Interviewer: The target is an SCP-like extracellular protein from Methylococcaceae.

Target sequence: MKRILSMLIVYLGLAHYPVAADIGAPPDIRAAELERQIHQQINRVRQNHGLSQLDRDELLAAIARKHSSDMASFHFFNHTNLQGEGPVERAKNLGWNKKKQHDSNTWIIGPGENIFMNNLYDKVVTIKENGVAVKKEYVWKTQQEIAQSTVQGWMDSPPHRKNILSPNYDQQGIGVAISGHEIYVTEDMF

Starting minibinder sequence: MDQKEFRETLEVFYYAFLKAAKEGDLEEFEKILNELKEFVEEVGGREPAKKGYETFKKIYEKMK

Here is the predicted structure of the unmutated complex.
Amino acid sequence: MKRILSMLIVYLGLAHYPVAADIGAPPDIRAAELERQIHQQINRVRQNHGLSQLDRDELLAAIARKHSSDMASFHFFNHTNLQGEGPVERAKNLGWNKKKQHDSNTWIIGPGENIFMNNLYDKVVTIKENGVAVKKEYVWKTQQEIAQSTVQGWMDSPPHRKNILSPNYDQQGIGVAISGHEIYVTEDMF
Amino acid sequence: MDQKEFRETLEVFYYAFLKAAKEGDLEEFEKILNELKEFVEEVGGREPAKKGYETFKKIYEKMK
Repeated sequence: MKRILSMLIVYLGLAHYPVAADIGAPPDIRAAELERQIHQQINRVRQNHGLSQLDRDELLAAIARKHSSDMASFHFFNHTNLQGEGPVERAKNLGWNKKKQHDSNTWIIGPGENIFMNNLYDKVVTIKENGVAVKKEYVWKTQQEIAQSTVQGWMDSPPHRKNILSPNYDQQGIGVAISGHEIYVTEDMF
Repeated sequence: MDQKEFRETLEVFYYAFLKAAKEGDLEEFEKILNELKEFVEEVGGREPAKKGYETFKKIYEKMK
């Protein structure tokens, strides 16, 4: 017994092999830390494109968090909530009152917005018995991988990329919320 | 179906439900609900689609 366990410990030198938590447990998401990680990665992307960094704004973060919470709680994925409110109206309802000139004849009166739905997992395998699904097994992401794939997902999408790379924004807020094995992310920019 | 297509498909369903509800078109709302039910099966019961279906089914029952 001890000799076999010692060989498994050398194999496991592995101390990772008996880590059943990596196989069977979803990541422990720390929402505020994930939000900071996403914020920082967006600013890294902007810096690499020669743009100024976006400052974190507490009210934009609250607006973003509320929308992510609504999407997670009510199981929808859209900029428009179940009350028919888009980002500008949602921001106004939470006390956003800023406007700024975009060009000589137009004004920005509320935030631009990106939304994303990420998975807590990279892969899921459905196990079937007699043609009937009996179990799902997940390959889980780390929190850092969730942050990275969220920002990459936006950068791979031209309209979302355009928002992230806009020279007209100087502040943002990030909000996340989890439902099941999905994570909803909102970025509001001004 | 990849994750981008999945997200975009859910967004389209939501837009369609919202439009049907604004127009008071109960028949169109039910049709979209049935299409979403088929989509849930297509994606193997993935929770965002399944839970979305349950949400809009509940709304439909209140509209009837």

Designer: All the structures and binding outcomes here are computed predictions, not measurements.

Interviewer: What happens with E47F, in the binder's third helix?

Designer: Glu47 only grazes the target's Gly180 and His181. Phenylalanine in its place is strongly disfavored by the calculation, so the starting design remains the current lead. The variant has no reliable placement on the target. A bulky, uncharged ring may be a poor match for this polar edge of the site.

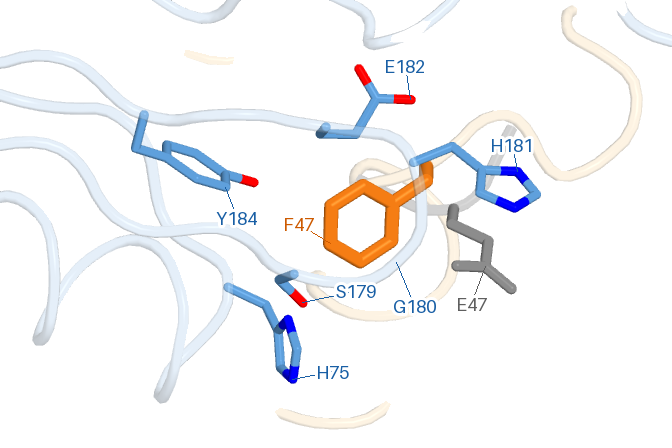
E47F laid onto the earlier design's pose, with the old side chain gray, the new one orange, and target residues His75, Ser179, Gly180, His181, Glu182 and Tyr184 blue. Here and below, any dashes link polar atoms that lie close in one sampled model; some don't hold up in repeat predictions, and the text doesn't count them.

Interviewer: How about Q3I, near the start of the first helix?

Designer: Gln3 hydrogen-bonds to the target's Asn119 and to the backbone of its Met117. The isoleucine design comes out behind in the prediction and is set aside. Its binding position is uncertain, but a hydrocarbon side chain cannot make those hydrogen bonds, which is the likely cost.

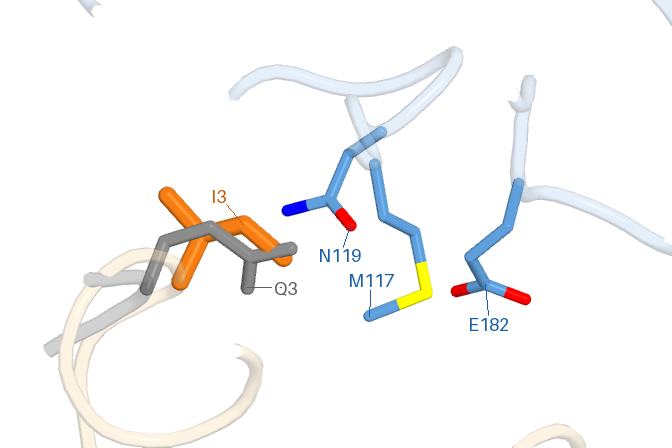
Q3I with target residues Met117, Asn119 and Glu182.

Interviewer: And E11F, further along that helix?

Designer: Glu11 rests against the target's Asn78. This substitution is predicted to be very damaging, so glutamate stays. No dependable complex emerges. The ring could be too large for the space beside this target loop, or the lost charge could matter.

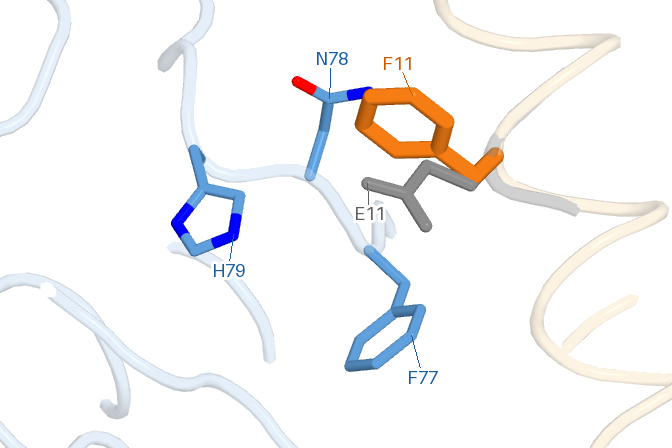
E11F laid onto the earlier design's pose, with target residues Phe77, Asn78 and His79.

Interviewer: What does A21K do?

Designer: Ala21 sits toward the end of the first helix and has no consistent contact with the target. Lysine there comes out far ahead in the prediction, and this design becomes the current lead. Lys21 has no consistent target partner either, although the binder's Glu11 now lies against the target's Phe77. The contacts at position 21 do not explain the gain. A charged side chain may suit an exposed spot and influence the fit indirectly.

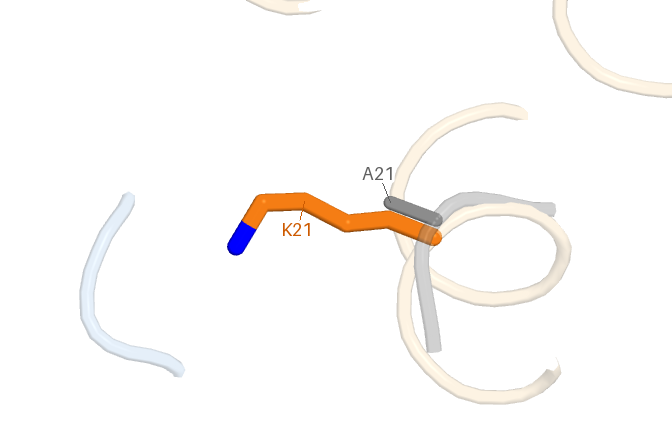
A21K, with no target residue near enough to be drawn.

Interviewer: With Lys21 in place, how does E47D fare?

Designer: In the current lead, Glu47 makes no lasting contact with the target. Aspartate is favored by the calculation and is carried forward. Asp47 just brushes the target's Glu182, which hardly explains the result, since both are negatively charged. Taken with the phenylalanine result, it suggests that a short polar side chain suits the start of the third helix, where an acidic group can also complement the helix's partial positive charge.

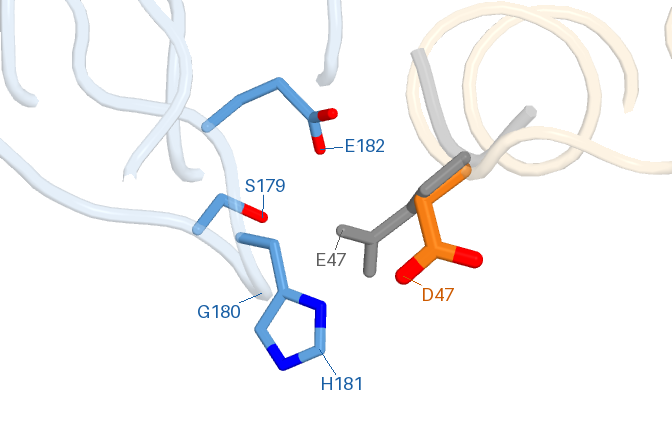
E47D with target residues Ser179, Gly180, His181 and Glu182.

Interviewer: What about Y15Q?

Designer: Tyr15, on the first helix, has no regular partner on the target. The substitution is predicted to be advantageous, and it joins Lys21 and Asp47 in the current lead. Gln15 forms a hydrogen bond to the target's Asn78. Amides can both donate and accept hydrogen bonds, and the flexible glutamine probably reaches this polar loop residue in a way that the stiff tyrosine ring does not.

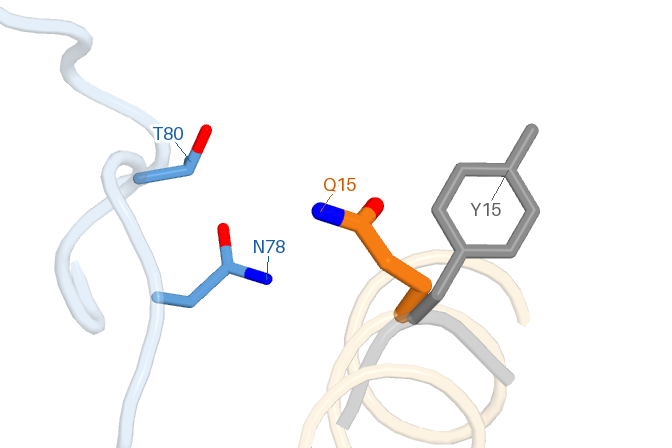
Y15Q with target residues Asn78 and Thr80.

Interviewer: How does E11V compare with that design?

Designer: The binder's Glu11 lies against the target's Phe77. Valine comes out far behind in the prediction and is dropped. The model cannot place this variant with confidence. Valine is short, uncharged and branched next to the backbone, which helices tend to dislike. Since both a large and a small hydrophobic residue fare badly here, excess bulk alone is an unlikely explanation, and the loss of glutamate's polar end may be what counts.

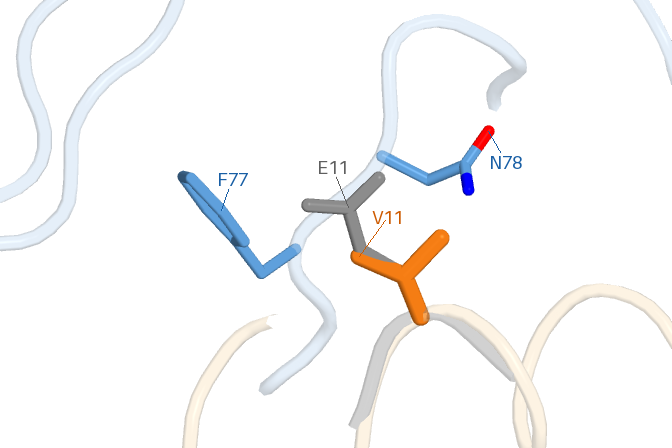
E11V laid onto the earlier design's pose, with target residues Phe77 and Asn78.

Interviewer: What is the effect of K21L?

Designer: In the current lead, Lys21 makes glancing contact with the target's Leu82. Leucine is heavily disfavored by the calculation, so lysine is kept. Leu21 finds no stable contact, even with a hydrophobic target residue nearby. So small a change in contacts does not account for so large an effect. Lysine outranks both alanine and leucine, which hints that charge or polarity matters at this rim position.

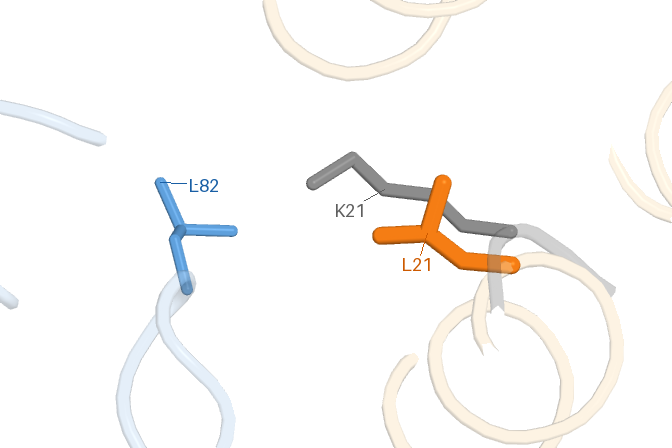
K21L with target residue Leu82.

Interviewer: And L18K, a helical turn away?

Designer: Leu18 sits against the target's Thr80. The prediction puts the lysine design far behind, and the current lead is unchanged. There is no trustworthy bound structure to inspect. Leucine plausibly covers the nonpolar part of that threonine, while lysine would bring a charge into a partly sheltered place with nothing obvious to balance it.

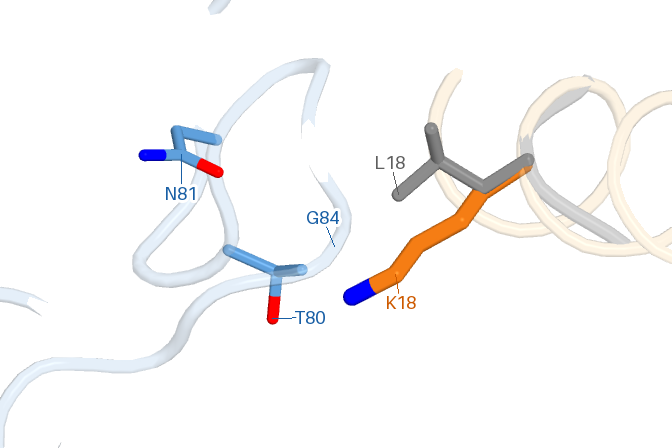
L18K laid onto the earlier design's pose, with target residues Thr80, Asn81 and Gly84.

Interviewer: E11Q keeps the side chain's shape and removes its charge. What follows?

Designer: The contact at stake is again that of Glu11 with the target's Phe77. Glutamine is predicted to be highly damaging and is not retained. The binder takes up a different pose, with Gln11 hydrogen-bonding to the backbone of the target's His75 and leaning on its Phe76. Because the two side chains are so alike in size, I infer that the negative charge helps select the lead's arrangement, although no salt bridge is seen for Glu11.

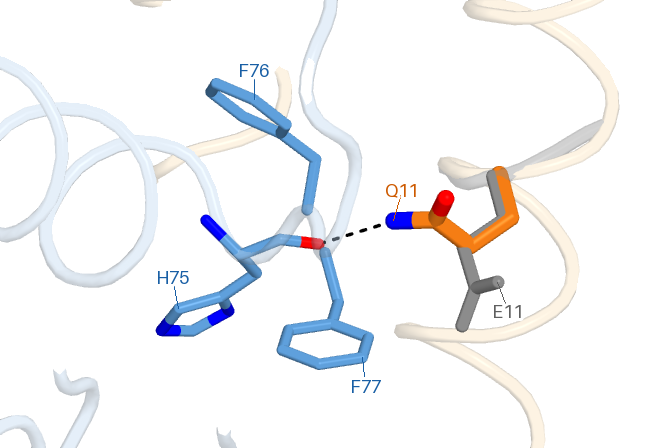
E11Q with the old binder laid onto the new pose, and target residues His75, Phe76 and Phe77.

Interviewer: What about R7K, which exchanges one positive residue for another?

Designer: Arg7, in the first helix, lies against the target's Phe77, Phe116 and Met117, and hydrogen-bonds to the Met117 backbone. The calculation strongly disfavors lysine, so arginine remains. The variant has no well-defined binding position. Arginine's flat guanidinium group can rest against aromatic rings while donating hydrogen bonds, and lysine's compact amine probably cannot do both jobs here.

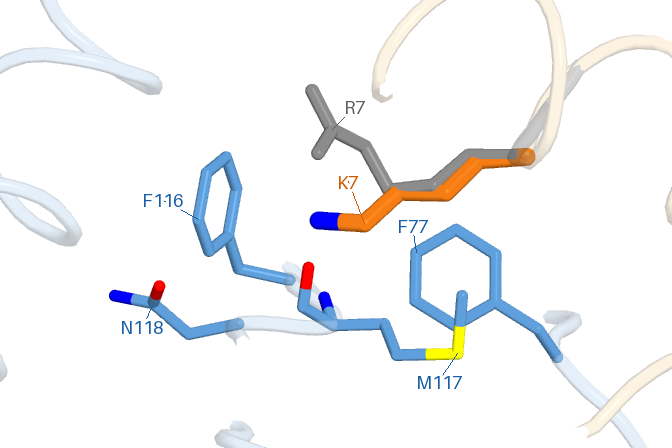
R7K laid onto the earlier design's pose, with target residues Phe77, Phe116, Met117 and Asn118.

Interviewer: Over in the third helix, how does G52L do?

Designer: Gly52 has only a faint contact with the target's His75. The leucine design comes out a long way behind in the prediction, and glycine is kept. Leu52 does press against the target's Phe76, so an added hydrophobic contact is no guarantee of a better design. Having no side chain here may let the helix approach the target loop closely, whereas leucine could crowd it.

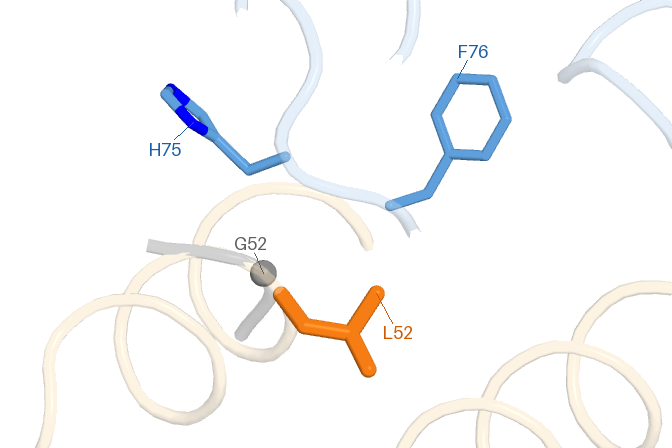
G52L with target residues His75 and Phe76.

Interviewer: What does the model make of F6M?

Designer: Phe6, on the first helix, nestles against the target's Met117. Methionine is predicted to be very damaging, and the current lead stands. Met6 has no consistent contact with the target. Elsewhere, the binder's Leu18 picks up a contact with the target's Leu82, which does not make up the difference. A broad, rigid ring likely gives Met117 a better surface than a flexible chain can.

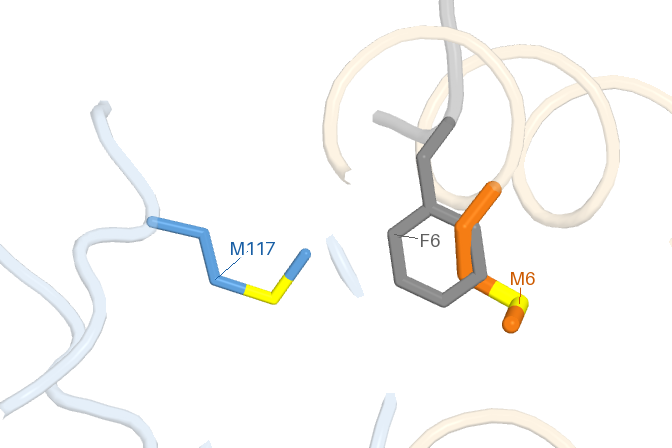
F6M with target residue Met117.

Interviewer: How about E11N?

Designer: This replaces Glu11, beside the target's Phe77, with a shorter, neutral amide. It is disfavored by a wide margin in the calculation, so glutamate stays. As with glutamine, the binder shifts to another pose, and Asn11 hydrogen-bonds to the backbone of the target's His75. Phenylalanine, valine, glutamine and asparagine differ in size and polarity, but all lack the negative charge, which makes its loss the simplest shared explanation.

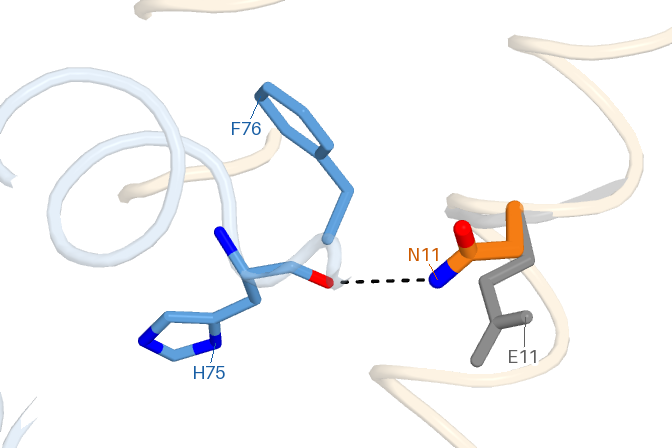
E11N with the old binder laid onto the new pose, and target residues His75 and Phe76.

Interviewer: What happens with Q3G?

Designer: In the current lead, Gln3 hydrogen-bonds to the target's Asn119. Glycine comes out far behind in the prediction and is not adopted. No convincing bound arrangement appears. Like isoleucine, glycine removes the side-chain amide, so the missing hydrogen bond is a plausible common cause. It may also loosen the start of the helix.

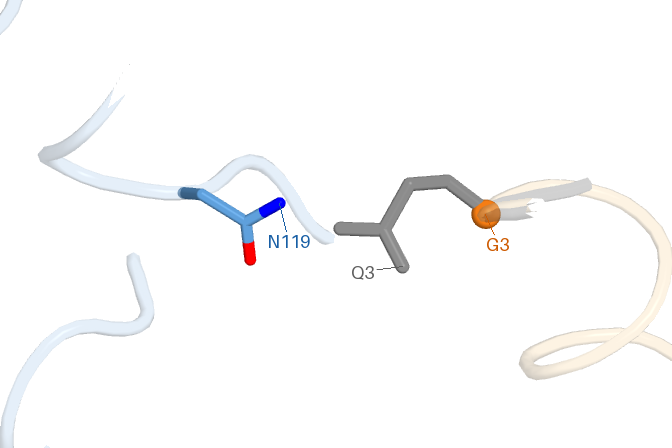
Q3G laid onto the earlier design's pose, with target residue Asn119.

Interviewer: Which design ranks highest overall?

Designer: The one carrying A21K, E47D and Y15Q. It comes out far ahead of the starting design in the prediction, and its interface is modelled with confidence.

Its sequence is: MDQKEFRETLEVFYQAFLKAKKEGDLEEFEKILNELKEFVEEVGGRDPAKKGYETFKKIYEKMK

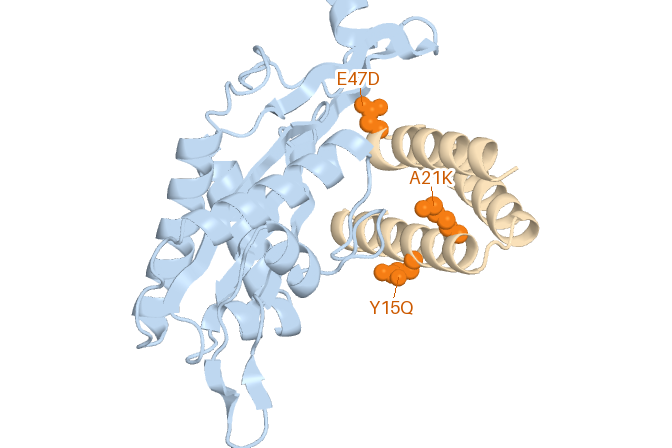
The whole final complex, with the target pale blue, the binder pale orange, and the side chains that differ from the start as orange spheres.

Interviewer: So what does this target want from a binder?

Designer: The predictions favor a first helix that spans two kinds of surface. One is the hydrophobic patch formed by the target's Phe77, Phe116 and Met117. There the binder does best with an aromatic ring at position 6, arginine at 7 for both packing and a hydrogen bond to the target backbone, and glutamate at 11. The binder's Leu10 also meets Met117, and the amide of its Gln3 reaches the target's Asn119 close by.

The other surface is the target loop from Phe76 to Leu82. The binder's Tyr14 lies against Phe76, Asn78, Thr80 and Leu82 in that loop, and hydrogen-bonds to the backbone of Thr80, Asn81 and Leu82. Around it, the calculation prefers glutamine at binder position 15, bonding to Asn78, and leucine at 18, covering Thr80.

The third helix supports the interface from the side. Its Pro48 meets the target's Met117 and Glu182, its Lys51 rests on His75, its Thr55 hydrogen-bonds to the Phe74 backbone, and its Phe56 touches Leu82. In the preceding binder loop, Arg46 forms a salt bridge with the target's Glu182. These binder residues, like Leu10 and Tyr14, are never varied, so their roles rest on the modelled structure alone.

At the binder's edges, the predictions favor lysine at 21 and aspartate at 47, though direct contacts explain neither. They disfavor the hydrophobic replacements tried at those two positions, neutral residues at 11, lysine at 18, bulk at 52 and loss of the amide at 3. Even substitutions that look conservative, such as R7K, F6M and E11Q, are predicted to be very damaging against this target.